Substitutions in a nanobody against a RelE/ParE family toxin

The target was a type II toxin-antitoxin system RelE/ParE family toxin from Bacteroidota.

Target sequence: MKRYTVVVSQTAERELSKLPARTVERIINVLKSLEQNPRPVSCRKLKGYKNLWRFRIGDYRVIYSIDDIILLVDVREAGHRKDIYNKL

Starting nanobody, numbered sequentially like the target: QVQLQESGGGLVQAGGSLRLSCAASGSTSSIKSTGWYRQAPGKEREQVAGITSGGLTMYADSVKGRFTISRDNDTVYLQMNSLKPEDTAVYYCAASPEYMILSESRYDYWGQGTQVTVSS

The predicted pose of the binder on its target:
């Protein structure tokens, strides 16, 4: 049974710190679950990007990458749907 | 290069409050995340709360609404209210130079622990 390490980039940490506390709590719960399953049914692979995945909580989106060789989930961005993708 | 020292543990009646402190010394500017963990006898160590240098916080479901993590310079606090007997454990402070507060990845630095005992 493989267990992924979930890390949060400096950019994503800064973005999460700006979101409503309830939204952050919901996002963090999903992030914790990625340690056991980095590709839950609720996520989507982003077209046009190598190895980027997304899940959403309300109007907010979280972008992460998966490296299955080193078992790493890297949280790249988090933000409102209107603002996400501009920093990729 | 980073040393962590917990304080503030003790014996308290159920419903009571305690405030734990985690004082960091050494190369403290390198710390990006700090967490509180606890271990009860015969159980695995579990994360209780975490805080990043940017102020992002997280809590275990079992303590939400009762515990508050905060930071003031090189000291991280855990305010524990409405304590229950099941909160009885040794509480450890841990720190990492990486933004890894959200996973059970290894923290690089650990304190010695402080005992919290909640009597009914």

Every structure and binding outcome here was predicted by computation, and none was measured.

1. The starting nanobody was the first template, the design against which a mutant was compared. L56G/L102S changed a CDR2 leucine lying against target L16 and V24 and a CDR3 leucine touching target L31. The calculation strongly disfavored this mutant and could not place it reliably on the toxin. Stripping two hydrophobic side chains probably left too little surface to bury, though their separate costs were unknown.

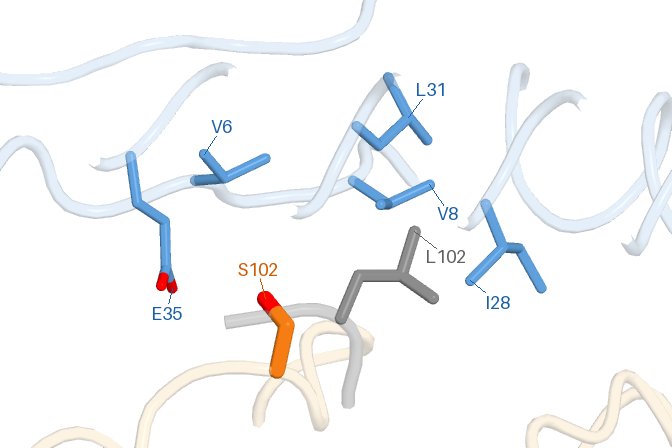
L102S, laid onto the template's pose, near target V6, V8, I28, L31 and E35, with the old side chain gray, the new one orange and target residues blue. Each close-up shows one of several predicted models, with close polar atoms joined by dashes; the text goes by what most predictions agree on, which may be fewer bonds.

2. P97S/L102V altered two CDR3 residues: P97, which had no consistent target contact, and L102, which touched target L31. The pair was favored and became the template. S97 also lacked contacts, V102 met target V6 and K32, and the backbone hydrogen bond from binder G54 to target E13 disappeared. A compact hydrophobe may have fitted better between the toxin's strand and helix, or removing proline may have relaxed the loop.

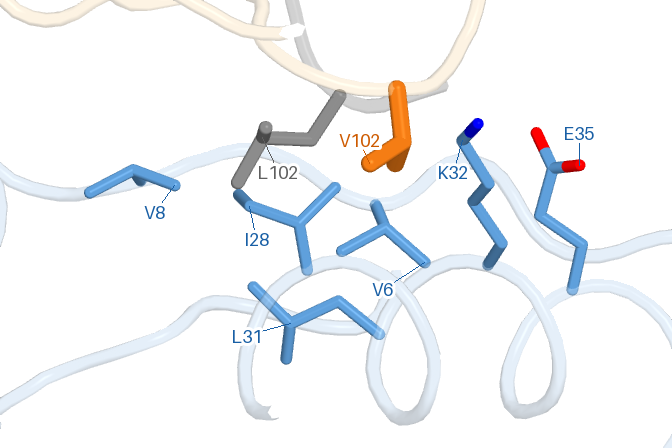
L102V beside target V6, V8, I28, L31, K32 and E35.

3. G54Y/R106H replaced a CDR2 glycine that grazed target E13 and S17 and a CDR3 arginine resting on target T5. It was heavily disfavored, and no dependable complex emerged. Tyrosine may have crowded the helix where glycine had left room, but the histidine could also have contributed.

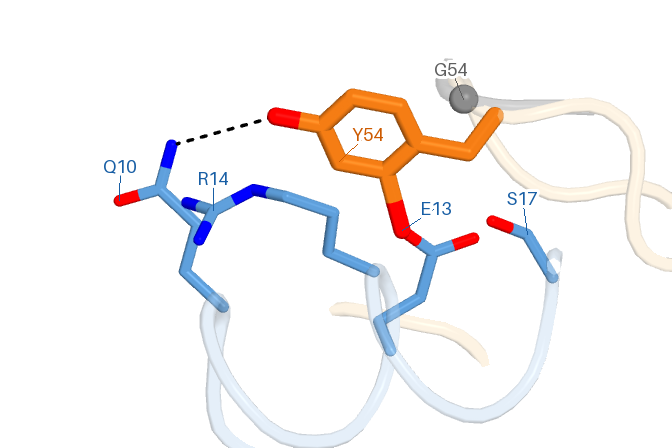
G54Y near target Q10, E13, R14 and S17.

4. T52V/L56R fell in CDR2, where T52 hydrogen-bonded to target E13 and L56 contacted target L16. The calculation disfavored it by a wide margin, leaving the binding mode uncertain. Valine could not keep the hydrogen bond, and arginine brought charge to a hydrophobic patch, a plausible but unisolated cause.

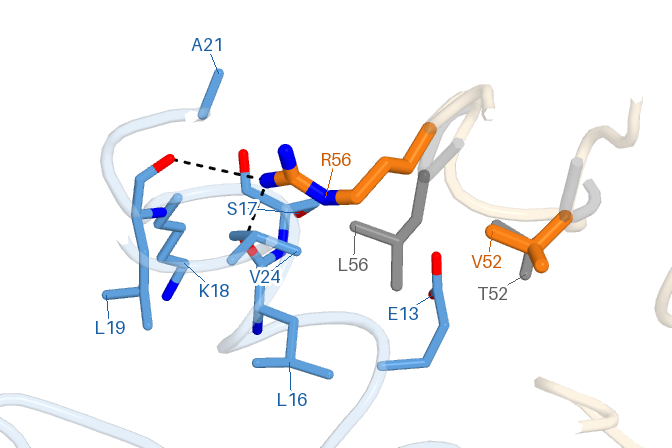
T52V/L56R with target E13, L16, S17, K18, L19, A21 and V24.

5. I101V shortened a CDR3 side chain that lay against target V8 and I28. This mutant was favored and carried forward as the template. V101 itself held no lasting contact, but binder M100 now reached target E13 and L16, and G54 regained its bond to E13. Binder L56 lost target L16, while Y99 lost its packing and backbone hydrogen bond with target V8. The smaller residue apparently let the loop resettle with methionine against the helix.

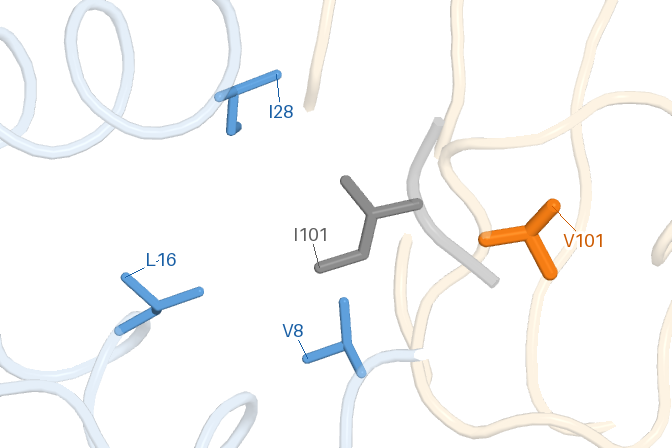
I101V near target V8, L16 and I28.

6. R106S removed the long CDR3 side chain resting on target T5. The calculation was essentially indifferent, so the template stayed. Serine only brushed T5, while binder V102 picked up target K32. The arginine's charge and reach thus seemed dispensable.

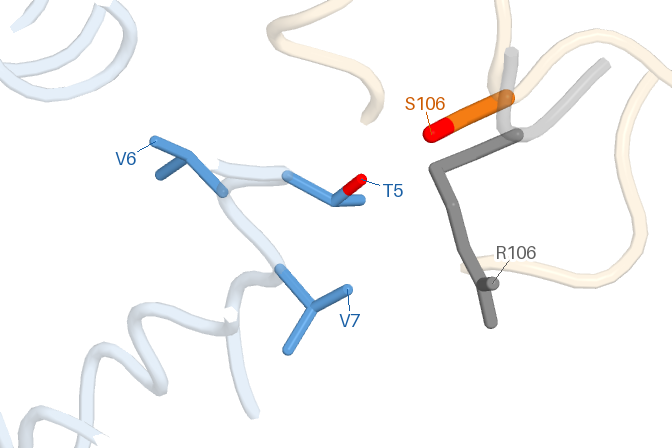
R106S alongside target T5, V6 and V7.

7. E98V/R106W changed a CDR3 glutamate at the fringe of target V7, together with the arginine on target T5. The result was strongly disfavored. Yet V98 packed against V7, W106 covered target T5, V7 and L72, and binder Y99 recovered its backbone bond to target V8. Binder M100, however, left target E13 and L16, suggesting that extra contact with the strand came at the expense of the helix.

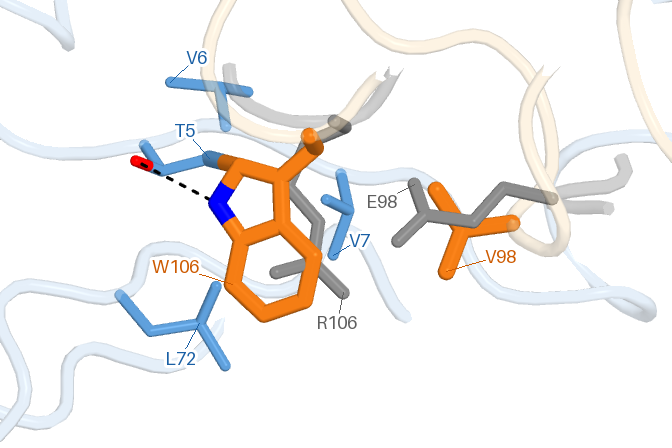
E98V/R106W with target T5, V6, V7 and L72.

8. M100G/S105G removed two CDR3 side chains: a methionine nestled among target V8, E13, L16 and I28, and a serine that skimmed target T5. The calculation came down heavily against it. G100 formed a backbone hydrogen bond with V8 and G105 remained marginal, while binder L56 lost target V24 and Y99 lost E13. Losing the methionine's packing was the likeliest cause, although two glycines may also have loosened the loop.

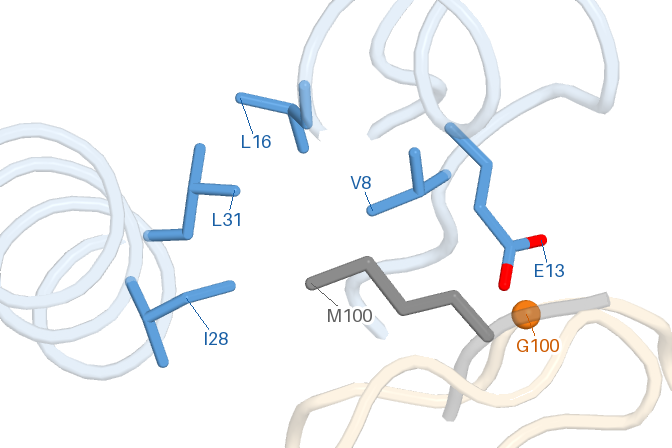
M100G amid target V8, E13, L16, I28 and L31.

9. G54D/G55K replaced adjacent CDR2 glycines, the first bonded through its backbone to target E13 and the second just within reach of it. This mutant was disfavored. D54 merely grazed target S17, K55 found no regular partner, and binder T52 let go of E13. Binder Y99 shifted from target Q10 toward S17, and L56 reached target A21. Aspartate may have been repelled by E13, or the turn may have needed glycine's flexibility.

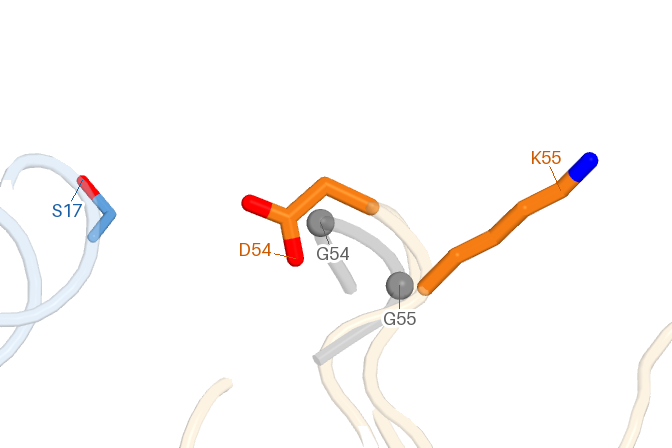
G54D/G55K near target S17, with the old binder laid onto the new pose.

10. S105T added a methyl group to the CDR3 serine that lightly touched target T5. It was neither favored nor disfavored, and was not kept. Threonine made no sustained contact, so the extra carbon presumably had nothing to bury against.

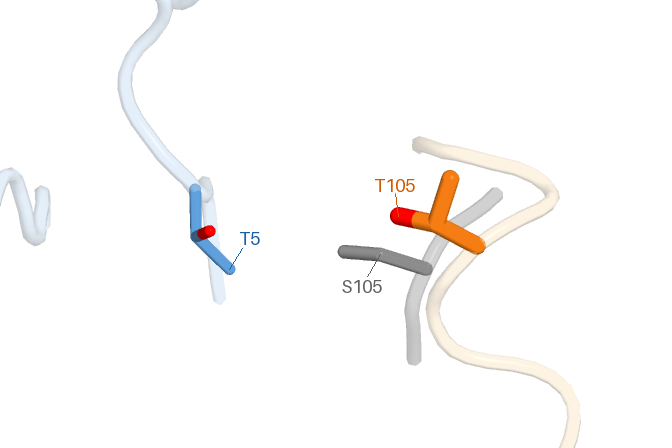
S105T near target T5.

11. E98T/V102L changed the CDR3 glutamate bordering target V7 and the valine lying against target V6. The calculation strongly disfavored the pair. T98 had no persistent contact, whereas L102 touched target V6, L31 and K32. Binder Y99 returned to target V8, but M58 lost target I28 and M100 lost E13 and L16. The larger leucine may have displaced the loop, consistent with mutant 2, though losing E98, as in mutant 7, could equally have mattered.

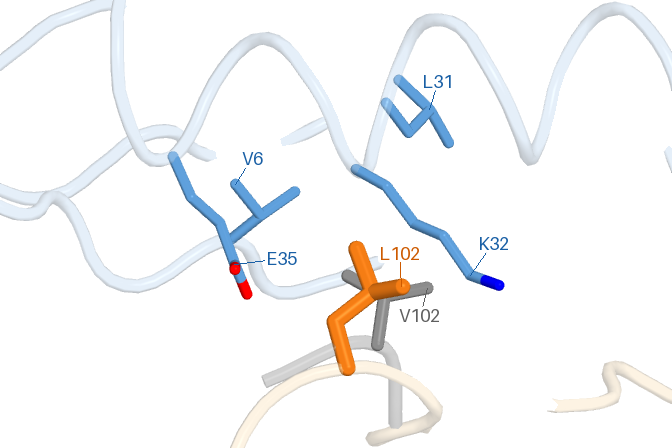
V102L beside target V6, L31, K32 and E35.

12. T52H/S103I replaced two hydrogen-bonding residues, T52 in CDR2 with target E13 and S103 in CDR3 with target E35. This was sharply disfavored, with no trustworthy docking arrangement. Isoleucine put a bulky nonpolar group where a hydroxyl had met a carboxylate, a possible explanation that could not be separated from the histidine's effect.

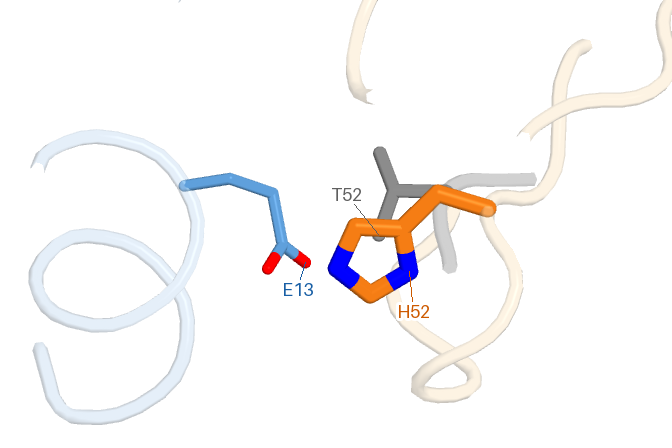
T52H, laid onto the template's pose, near target E13.

13. S53K/S103K changed a CDR2 serine on the edge of target E13 and the CDR3 serine bonded to target E35. The mutant was disfavored by a large margin. Neither lysine formed a salt bridge: K53 had no stable contact, and K103 lay against target T5. Binder L56 moved from target V24 to E13 and L16, both of which M100 lost. Complementary charge apparently could not make up for poor fit.

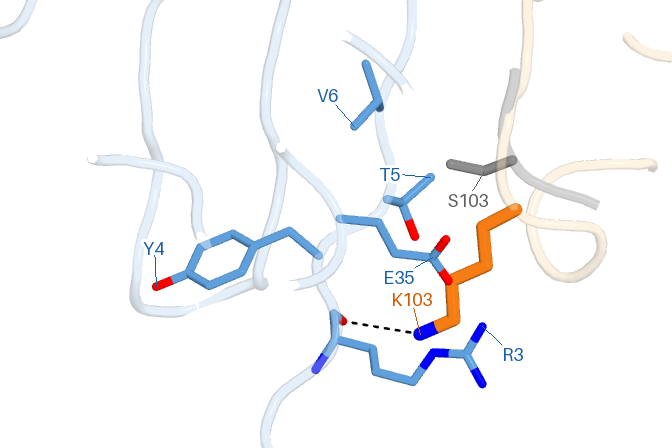
S103K with target R3, Y4, T5, V6 and E35.

14. R106Y put an aromatic ring in place of the CDR3 arginine on target T5. The calculation disfavored it. Tyrosine nevertheless packed against target T5 and V6 and hydrogen-bonded to the V6 backbone and E35, while binder V102 lost V6. Since serine had been tolerated here, the ring may have intruded on sites already served by binder V102 and S103.

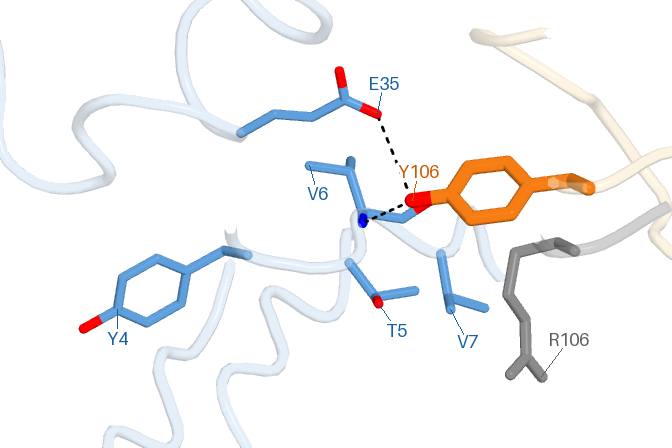
R106Y beside target Y4, T5, V6, V7 and E35.

15. T52F/S105D changed the CDR2 threonine bonded to target E13 and the CDR3 serine that just reached target T5. It was strongly favored and became the template. F52 kept no regular target contact, while D105 both packed against T5 and hydrogen-bonded to it. Binder L56 regained target L16, M58 reached target K32, and the Y59 backbone bonded to K32. Aspartate may have secured the strand while phenylalanine repositioned CDR2, but neither was tested alone. The T52 hydrogen bond was evidently expendable, making its loss an unlikely sole explanation for mutants 4 and 12.

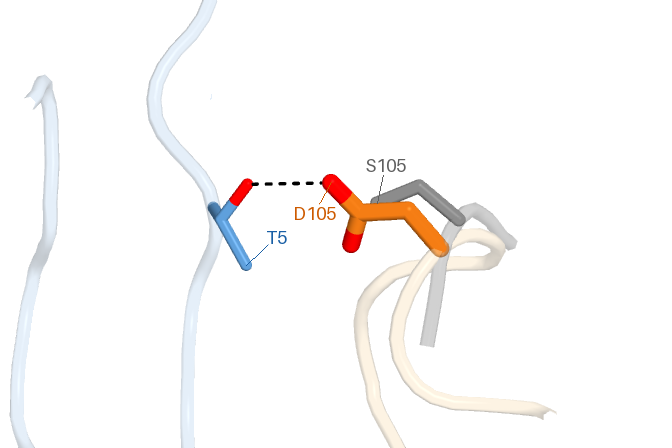
S105D next to target T5.

16. L56H/S103A replaced the CDR2 leucine covering target L16, S17 and V24 and the CDR3 serine that touched target T5 and bonded to the V6 backbone and E35. The calculation strongly disfavored it and yielded no convincing complex. Histidine probably suited the hydrophobic patch poorly, and alanine lacked the bonding hydroxyl, so either could have been responsible.

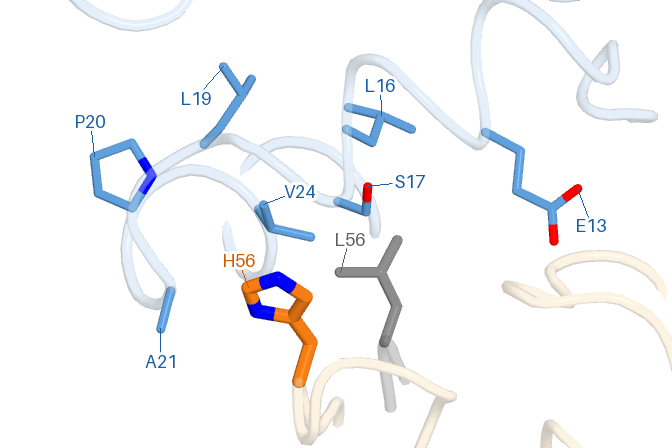
L56H among target E13, L16, S17, L19, P20, A21 and V24.

The best design was mutant 15, carrying T52F/P97S/I101V/L102V/S105D. The calculation favored it greatly over the start and modelled its interface with confidence.

Final sequence: QVQLQESGGGLVQAGGSLRLSCAASGSTSSIKSTGWYRQAPGKEREQVAGIFSGGLTMYADSVKGRFTISRDNDTVYLQMNSLKPEDTAVYYCAASSEYMVVSEDRYDYWGQGTQVTVSS

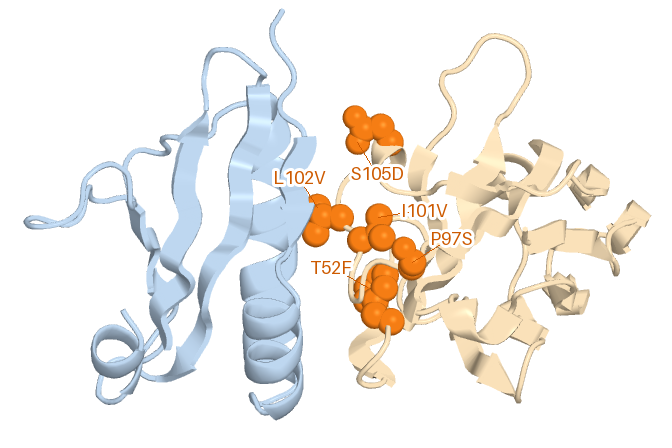
The final complex, with the target pale blue, the binder pale orange and side chains that differ from the start as orange spheres.

Against this toxin, the predictions favored well-fitted hydrophobic side chains along the helical face and adjoining strand. Binder L56 covered target L16 and V24, M58 met I28 and K32, and M100 spanned V8, E13, L16 and I28, with Y99 against Q10 and E13. Valine was preferred to isoleucine at binder position 101, and appeared to suit 102, beside target V6, L31 and K32.

Polar contacts bordered this core: binder S103 with target E35 and the V6 backbone, D105 with T5, the Y59 backbone with K32, and framework K64 in a salt bridge with E25, which was never probed. Binder position 106 tolerated arginine or serine.

The predictions argued against aromatics at 106 and against replacing G54, E98, L56, M100 or S103, although those five were changed only in double mutants. Added contacts alone were a poor guide, and every mutant that drew M100 away from target E13 and L16 was strongly disfavored.